Fitting a nanobody to an Immunity protein 63 domain-containing protein

The site on this Immunity protein 63 domain-containing protein mixes aspartates and arginines with leucines and loop backbone. A binder must cover the nonpolar patches while compensating any polar group it takes away from water.

Target: MNVQEETFRGFANPVDPSPAELRSWAYQPDSVPLTSMPQDWDLLVAGDHLVATLFELAMDPACPARRFALHCLYIYAADGIRTNFRAHPKRRFRKLVEQAERVGDELMRNWAHNSRVLLARPDLFVYRDWCEGGLVRENRRL

Starting nanobody: EVQLVESGGGLVQAGGSLRLSCVASGIELELYVMAWYRQPPGNERDWVATIKLDVTFYADSVKGRFTVSRDNAKNTLYLQMNSLEPEDTATYYCWDQNRRIWGQGTLVTVSS

Here is the predicted structure of the unmutated complex.
Amino acid sequence: MNVQEETFRGFANPVDPSPAELRSWAYQPDSVPLTSMPQDWDLLVAGDHLVATLFELAMDPACPARRFALHCLYIYAADGIRTNFRAHPKRRFRKLVEQAERVGDELMRNWAHNSRVLLARPDLFVYRDWCEGGLVRENRRL
Amino acid sequence: EVQLVESGGGLVQAGGSLRLSCVASGIELELYVMAWYRQPPGNERDWVATIKLDVTFYADSVKGRFTVSRDNAKNTLYLQMNSLEPEDTATYYCWDQNRRIWGQGTLVTVSS
């Protein structure tokens, strides 16, 4: 029985990328476009294993895949809120929010603001609306 | 402590079906990216299937034959394996992708 490792343009297994693989892709995303990644790859990437890398990428205005990394940070926040922080420590999430407030640009400060609104009002959480830009049930202005 | 315990392996004839289970303790499976891997005799572990929320992903070699699913009330991950072939013979492992924890494995043997 032959087992052939499928290398997907720098990913040994694209459904479980390493931090280094994700960073390398993020600065050259045209070499492996998002349309060639598994459907809902953002859901797979947005996890505690990769959140530090995602934050680094989202904080860099020069990162070509910055918007993807930011989208994954919205998913990361969603997993915290919907699980009452059993999936991720609340302290870790708050530290990222505080860092974005302190040294982030407008895009990252907006993510931090939206995250604080949801922390105060988790009852407004609607997964799809939130993950597509921090929108909540009754207020699309977030 | 997080533990993942697989069961349901055994000997089955080619063309048959098996359903594997992975019971989790110490975590809520619904919250995480969960996967099945398999290790054929004398080979490395190969990815089989992944699930997060309601979204599933499959290796090409098992698409249309295998289905990964989850019962949140029982905190159990499943792998339904249909149309089994001898090349499906392997030890099957449950994987918590977020915490990077393996189960102990369950052996599946498919005879011709």
């Amino acid at each position: 029985m032959n087992v052939q490792e499928e290398t997907f343009r720098g990913f040994a297994n694209p459904v479980d990328p390493s931090p280094a693989e994700l960073r390398s892709w993020a600065y050259q995303p045209d070499s492996v476009p998002l349309t060639s990644m598994p459907q809902d790859w953002d859901l797979l990437v947005a996890g505690d294993h990769l959140v530090a890398t995602l934050f680094e990428l989202a904080m860099d205005p020069a990162c070509p895949a910055r918007r993807f990394a930011l989208h994954c940070l919205y998913i990361y926040a969603a997993d915290g809120i919907r699980t009452n922080f059993r999936a991720h420590p609340k302290r870790r999430f708050r530290k990222l929010v505080e860092q974005a407030e302190r040294v982030g640009d407008e895009l990252m400060r907006n993510w931090a603001h939206n995250s604080r609104v949801l922390l105060a009002r988790p009852d407004l959480f609607v997964y799809r609306d939130w993950c597509e830009g921090g929108l909540v049930r009754e207020n699309r202005r977030l | 402590e997080v533990q993942l315990v697989e069961s349901g392996g055994g000997l089955v004839q080619a063309g048959g079906s098996l359903r594997l289970s992975c019971v989790a303790s110490g975590i809520e499976l619904e919250l995480y990216v969960m996967a099945w891997y398999r290790q054929p005799p004398g080979n490395e572990r190969d990815w089989v299937a992944t699930i997060k929320l309601d979204v599933t992903f499959y290796a090409d070699s098992v698409k249309g034959r295998f289905t990964v699913s989850r019962d949140n009330a029982k905190n159990t991950l499943y792998l339904q394996m249909n149309s089994l072939e001898p090349e499906d013979t392997a030890t099957y492992y449950c994987w918590d992708q977020n915490r990077r924890i393996w189960g102990q494995g369950t052996l599946v043997t498919v005879s011709s």

All structures and outcomes here are computed, and none is measured. Numbering is sequential along each chain. Replaced residues belong to the binder and their contact partners to the target. Each mutant is built on and compared with the incumbent, the best design so far.

E28 in CDR1 forms a salt bridge with target R86, E30 has no steady partner, and F57 in CDR2 rests against D40 and L44. Does E28D+E30R+F57P disrupt association? Yes, predicted association is disrupted. No reliable pose emerges, so the cause is uncertain, though proline removes an aromatic surface and may distort the backbone.

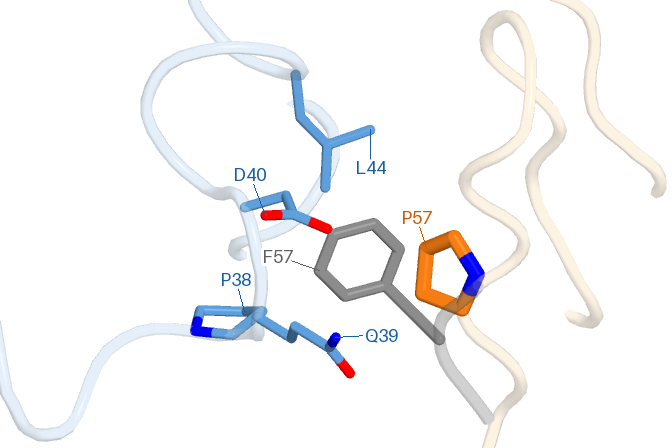
F57P is shown beside target Q39, D40 and L44, with the old side chain gray, the new one orange and target residues blue. Each close-up shows one of several predicted models, with close polar atoms joined by dashes; only those that persist from model to model count as bonds in the text.

F57 covers target D40 and L44, while R100 in CDR3 pairs with D16. Would you estimate that F57Y+R100K strengthens, weakens or preserves binding? It weakens it, by this prediction. Both replacements are conservative, yet the binder cannot be placed with confidence, and neither can be singled out.

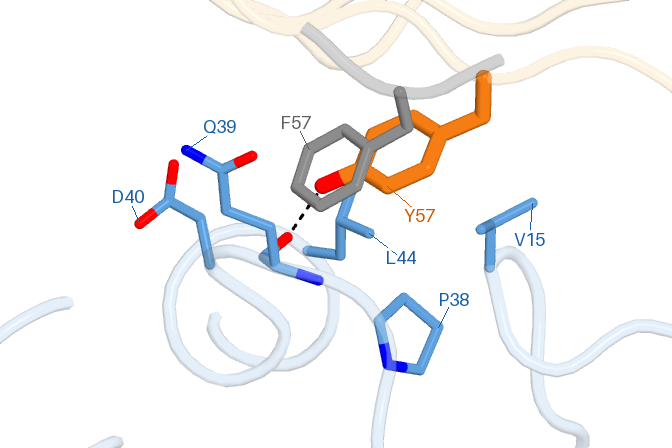
F57Y is shown near target Q39, D40 and L44.

Is E28T+F57W, which alters the bridge to target R86 and the ring over D40 and L44, affinity-enhancing, affinity-reducing or neutral? It is predicted to be affinity-enhancing and becomes the incumbent. T28 only grazes R86, but W57 keeps the packing and hydrogen-bonds to the Q39 backbone, plausibly a benefit of the indole NH. Elsewhere, binder R99 gains a hydrogen bond to the R86 backbone, and binder Q97 loses one to D16.

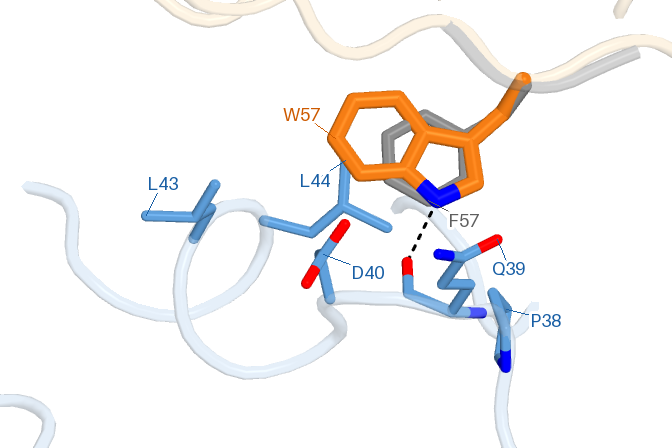
F57W is shown with target Q39, D40, L43 and L44.

K52 in CDR2 forms a salt bridge with target D79, lies against L43 and hydrogen-bonds to its backbone. Is K52N likely to reinforce the interaction? No, the modelled interaction is severely undermined. N52 merely brushes L43, probably because a short, neutral amide supplies neither lysine's reach nor its charge.

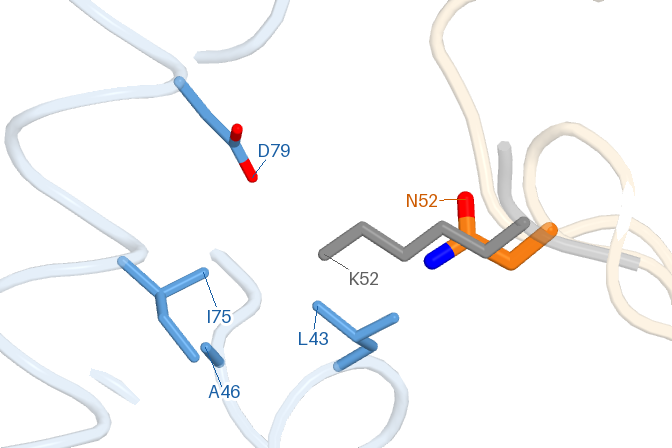
K52N is shown among target L43, A46 and D79.

L53 in CDR2 skims target R82 and Y127, while Q97 in CDR3 hydrogen-bonds to the V15 backbone and contacts D16. How does L53Y+Q97H change affinity? It lowers predicted affinity. Y53 hydrogen-bonds to D79 and H97 to H49, but the V15 bond disappears, as do those from binder W95 to D16 and binder R99 to R86. The gains apparently fail to repay the losses.

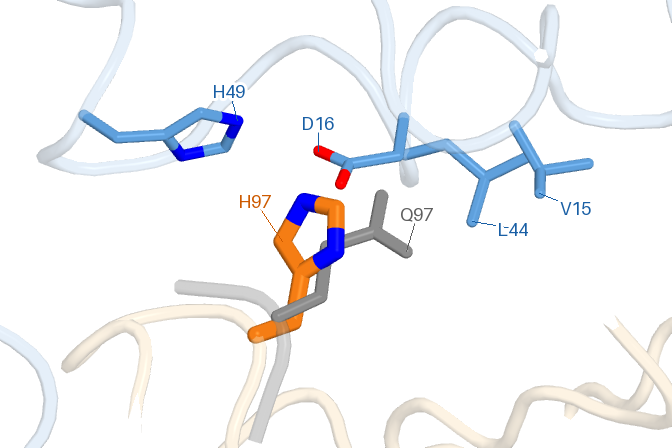
Q97H is shown beside target V15, D16 and H49.

Does K52W, replacing the lysine that engages target L43 and D79, disrupt association? Yes, computed association is badly disrupted. W52 lies against both residues without the salt bridge or backbone hydrogen bond, and binder R99 releases R86. Bulk seems a poor substitute for a well-placed positive charge.

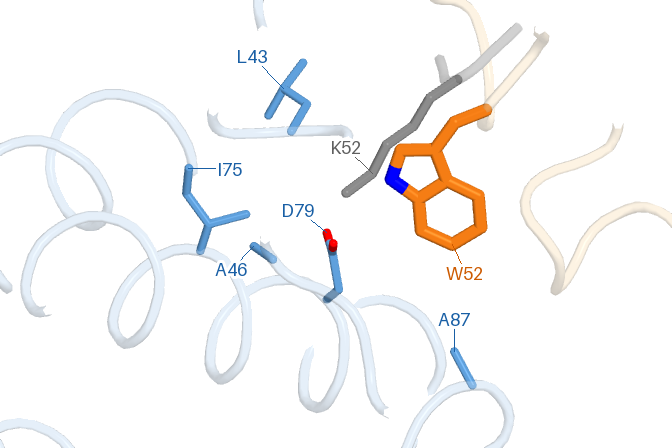
K52W is shown among target L43, I75 and D79.

L53 lightly touches target R82 and Y127, and R100 pairs with D16 while leaning on H49. Does L53W+R100K strengthen, weaken or preserve binding? Predicted binding is roughly preserved, and the incumbent stays. W53 settles against R82 and T83, and K100 keeps arginine's contacts. Binder Y32 and R99 lose contacts with A87 and R86 respectively, perhaps cancelling the added packing.

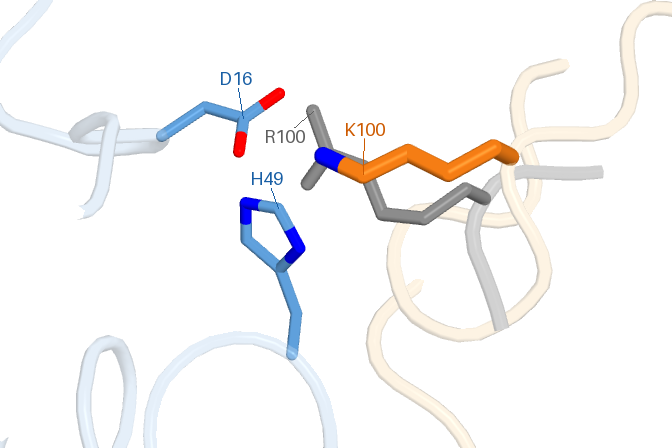
R100K is shown with target D16 and H49.

In CDR3, N98 grazes target G47, D48 and H49, and R99 hydrogen-bonds to the R86 backbone. Would you class N98S+R99F as affinity-enhancing, affinity-reducing or neutral? It is predicted to be strongly affinity-reducing. Phenylalanine's side chain cannot donate a hydrogen bond, but without a dependable pose the cause remains open.

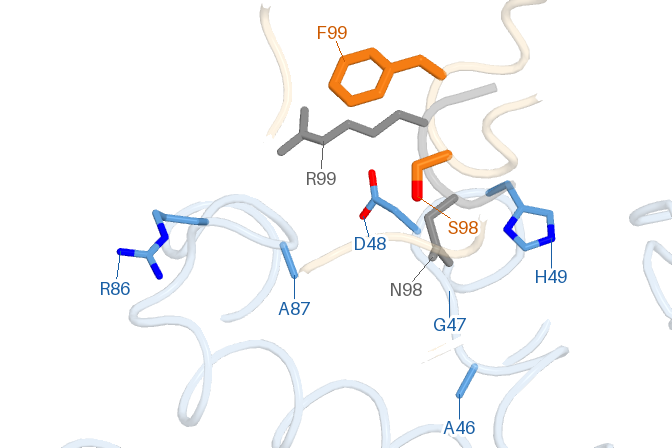
N98S+R99F is shown near target G47, D48, H49 and R86.

K52 holds target L43 and D79, Q97 meets V15 and D16, and N98 skims the G47 to H49 loop. Is K52V+Q97W+N98L likely to reinforce the interaction? No, the predicted interaction is greatly undermined. No trustworthy pose results, plausibly because hydrophobic side chains replace polar ones that faced charges and backbone.

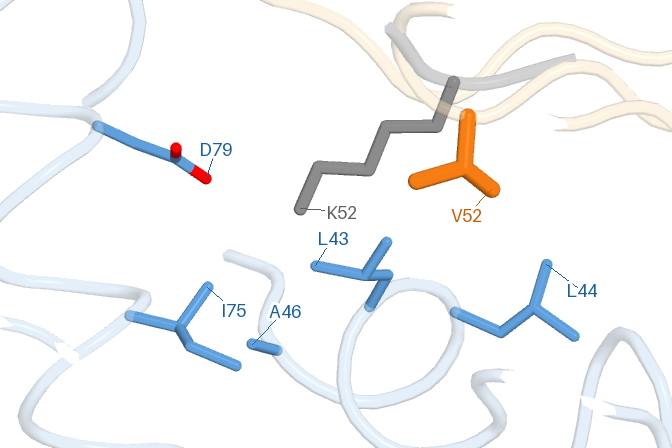
K52V, laid onto the earlier design's pose, is shown with target L43 and D79.

E30 lacks a steady contact, whereas K52 engages target L43 and D79. How does E30W+K52D change affinity? It sharply lowers expected affinity. The binder's placement is uncertain, but aspartate at 52 could repel D79, consistent with the poor showing of other mutants lacking this lysine.

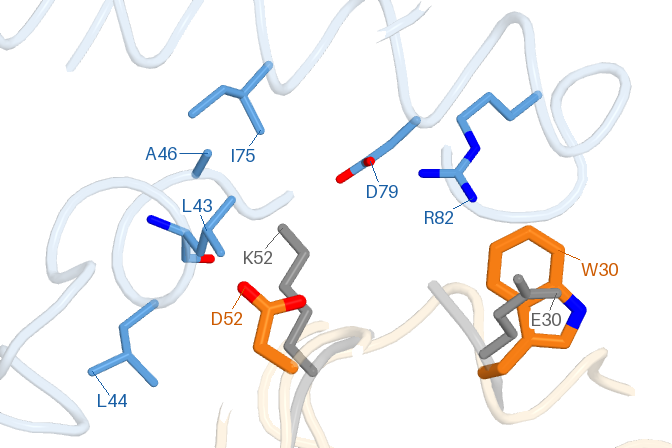
E30W+K52D, laid onto the earlier design's pose, is shown near target L43, D79 and R82.

In CDR1, L31 rests on target R82 and T83, and V33 brushes L43 and L44. Does L31P+V33T disrupt association? No, predicted association is promoted, and both replacements carry forward. P31 fits against T83, R86 and A87, while T33 has no steady partner. Binder K52 gains a hydrogen bond to the A46 backbone, and binder R99 loses its bond to R86. Proline may steady the loop, though its contribution is not isolated.

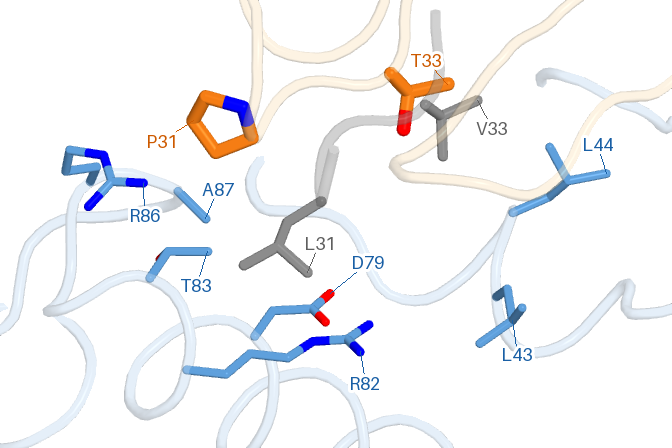
L31P+V33T is shown with target L43, L44, T83, R86 and A87.

T28 and L29 make no lasting contact, while W95 hydrogen-bonds to target D16. Would T28E+L29V+W95F strengthen, weaken or preserve binding? It strengthens it, by this prediction, and becomes the incumbent. E28 restores the salt bridge to R86, V29 stays unengaged, and F95 scarcely reaches D16. The recovered charge pair may outweigh the lost hydrogen bond.

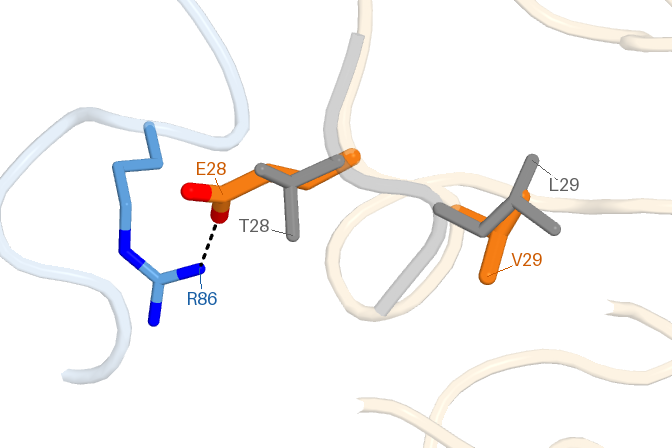
T28E+L29V is shown beside target R86.

Y32 in CDR1 hydrogen-bonds to the backbone of target R86. Is Y32S affinity-enhancing, affinity-reducing or neutral? It is computed to be strongly affinity-enhancing and is kept. S32 makes no steady contact, but binder N98 now nestles against G47 and D48 and hydrogen-bonds to the D48 backbone. Removing the large ring may let CDR3 seat more closely.

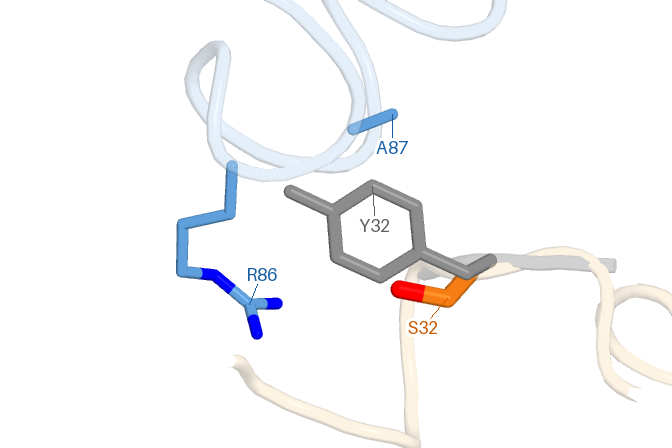
Y32S is shown near target R86 and A87.

V55 in CDR2 has only glancing contact with target D40 and L43. Is V55Y likely to reinforce the interaction? No, the modelled interaction is left about as is, and the incumbent stays. Y55 lies against L43, but extra packing here apparently adds little.

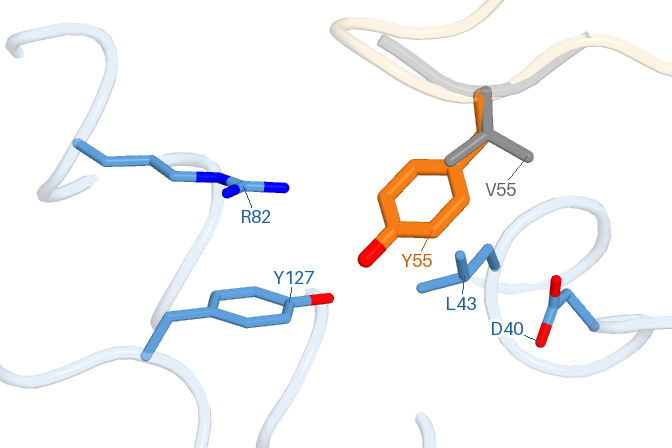
V55Y is shown among target D40, L43, R82 and Y127.

V29 has no steady partner, P31 sits against target T83, R86 and A87, and F95 grazes D16. How does V29L+P31L+F95W change affinity? It greatly lowers predicted affinity. L29 stays unengaged, L31 misses A87, and binder W95 and Q97 regain hydrogen bonds to D16. Binder N98, however, loses its hold on G47 and D48, suggesting that loop seating matters more than those bonds.

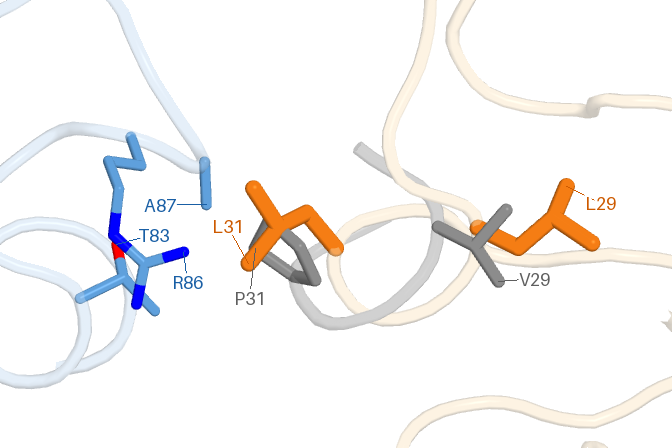
V29L+P31L is shown with target T83, R86 and A87.

E30 now forms a salt bridge with target R86, P31 meets T83, R86 and A87, and N98 grips the G47 to H49 loop. Does E30I+P31R+N98H disrupt association? Yes, modelled association is disrupted. I30 and R31 contact R86, with R31 bonding to its backbone. H98 holds only H49, which binder R100 releases. New contacts, including a salt bridge from binder D54 to R82, seem insufficient compensation.

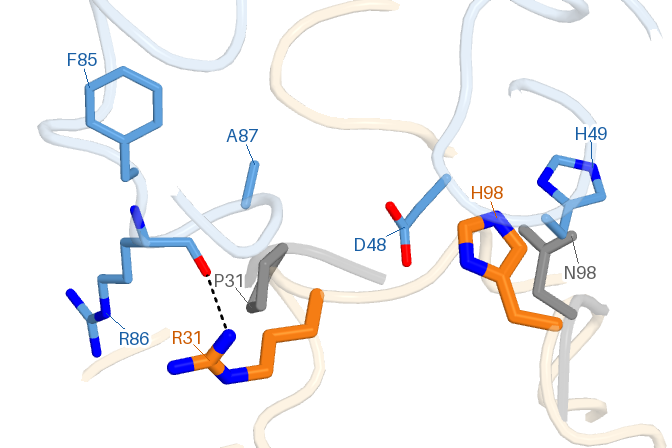
P31R+N98H is shown near target D48, H49 and R86, with the old binder laid onto the new pose.

W57 covers target D40, L43 and L44 and bonds to the Q39 backbone, while N98 bonds to the backbone of D48 and H49. Do you expect W57L+N98S to strengthen, weaken or preserve binding? Predicted binding is far weaker. L57 retains only L44, S98 hardly reaches H49, and binder R100 loses its H49 hydrogen bond. The smaller side chains probably give up too much, despite gains by binder L53, D54 and Q97.

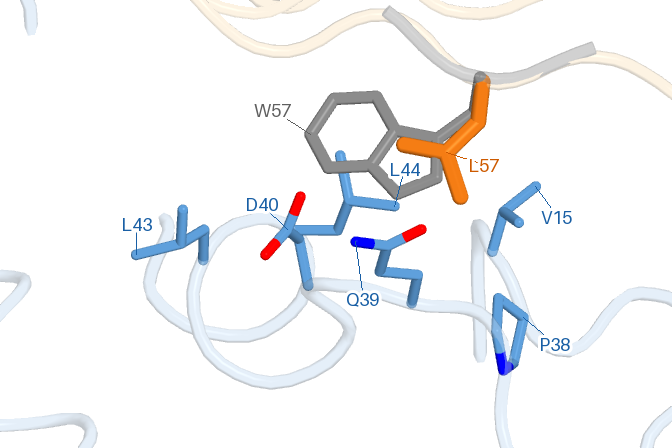
W57L is shown beside target Q39, D40, L43 and L44.

The best design is the incumbent established by Y32S. It carries L29V+L31P+Y32S+V33T+F57W+W95F, with E28 restored, and is predicted to bind far better than the start, through a confidently modelled interface.

Final nanobody: EVQLVESGGGLVQAGGSLRLSCVASGIEVEPSTMAWYRQPPGNERDWVATIKLDVTWYADSVKGRFTVSRDNAKNTLYLQMNSLEPEDTATYYCFDQNRRIWGQGTLVTVSS

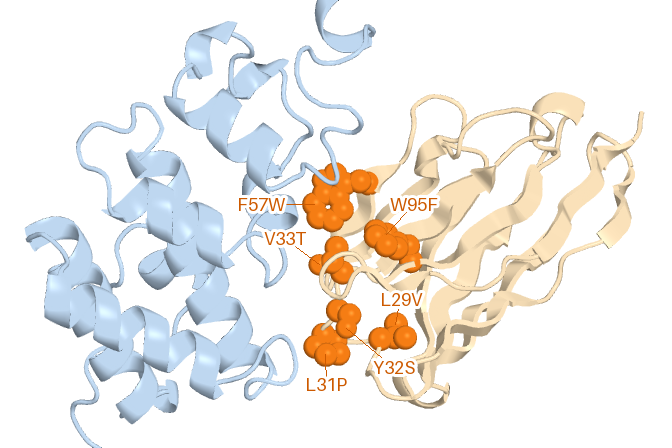
The final complex shows the target in pale blue, the binder in pale orange and side chains differing from the start as orange spheres.

The predictions favor complementary charges: binder K52 reaching target D79 and the backbone of L43 and A46, a positive residue at 100 facing target D16, and glutamates at 28 and 30 beside target R86. They favor tryptophan at 57 over target D40, L43 and L44, and amides at 97 and 98 that hydrogen-bond to loop backbone. Framework Y37 and W47 contact target N13 and V15 but are untested.

In CDR1, the predictions prefer a small serine at 32 and, in combination with other replacements, proline at 31. They argue against removing the charge at 52 or shrinking 57 and 98 together, and show no clear reward for aromatic bulk at 53 or 55.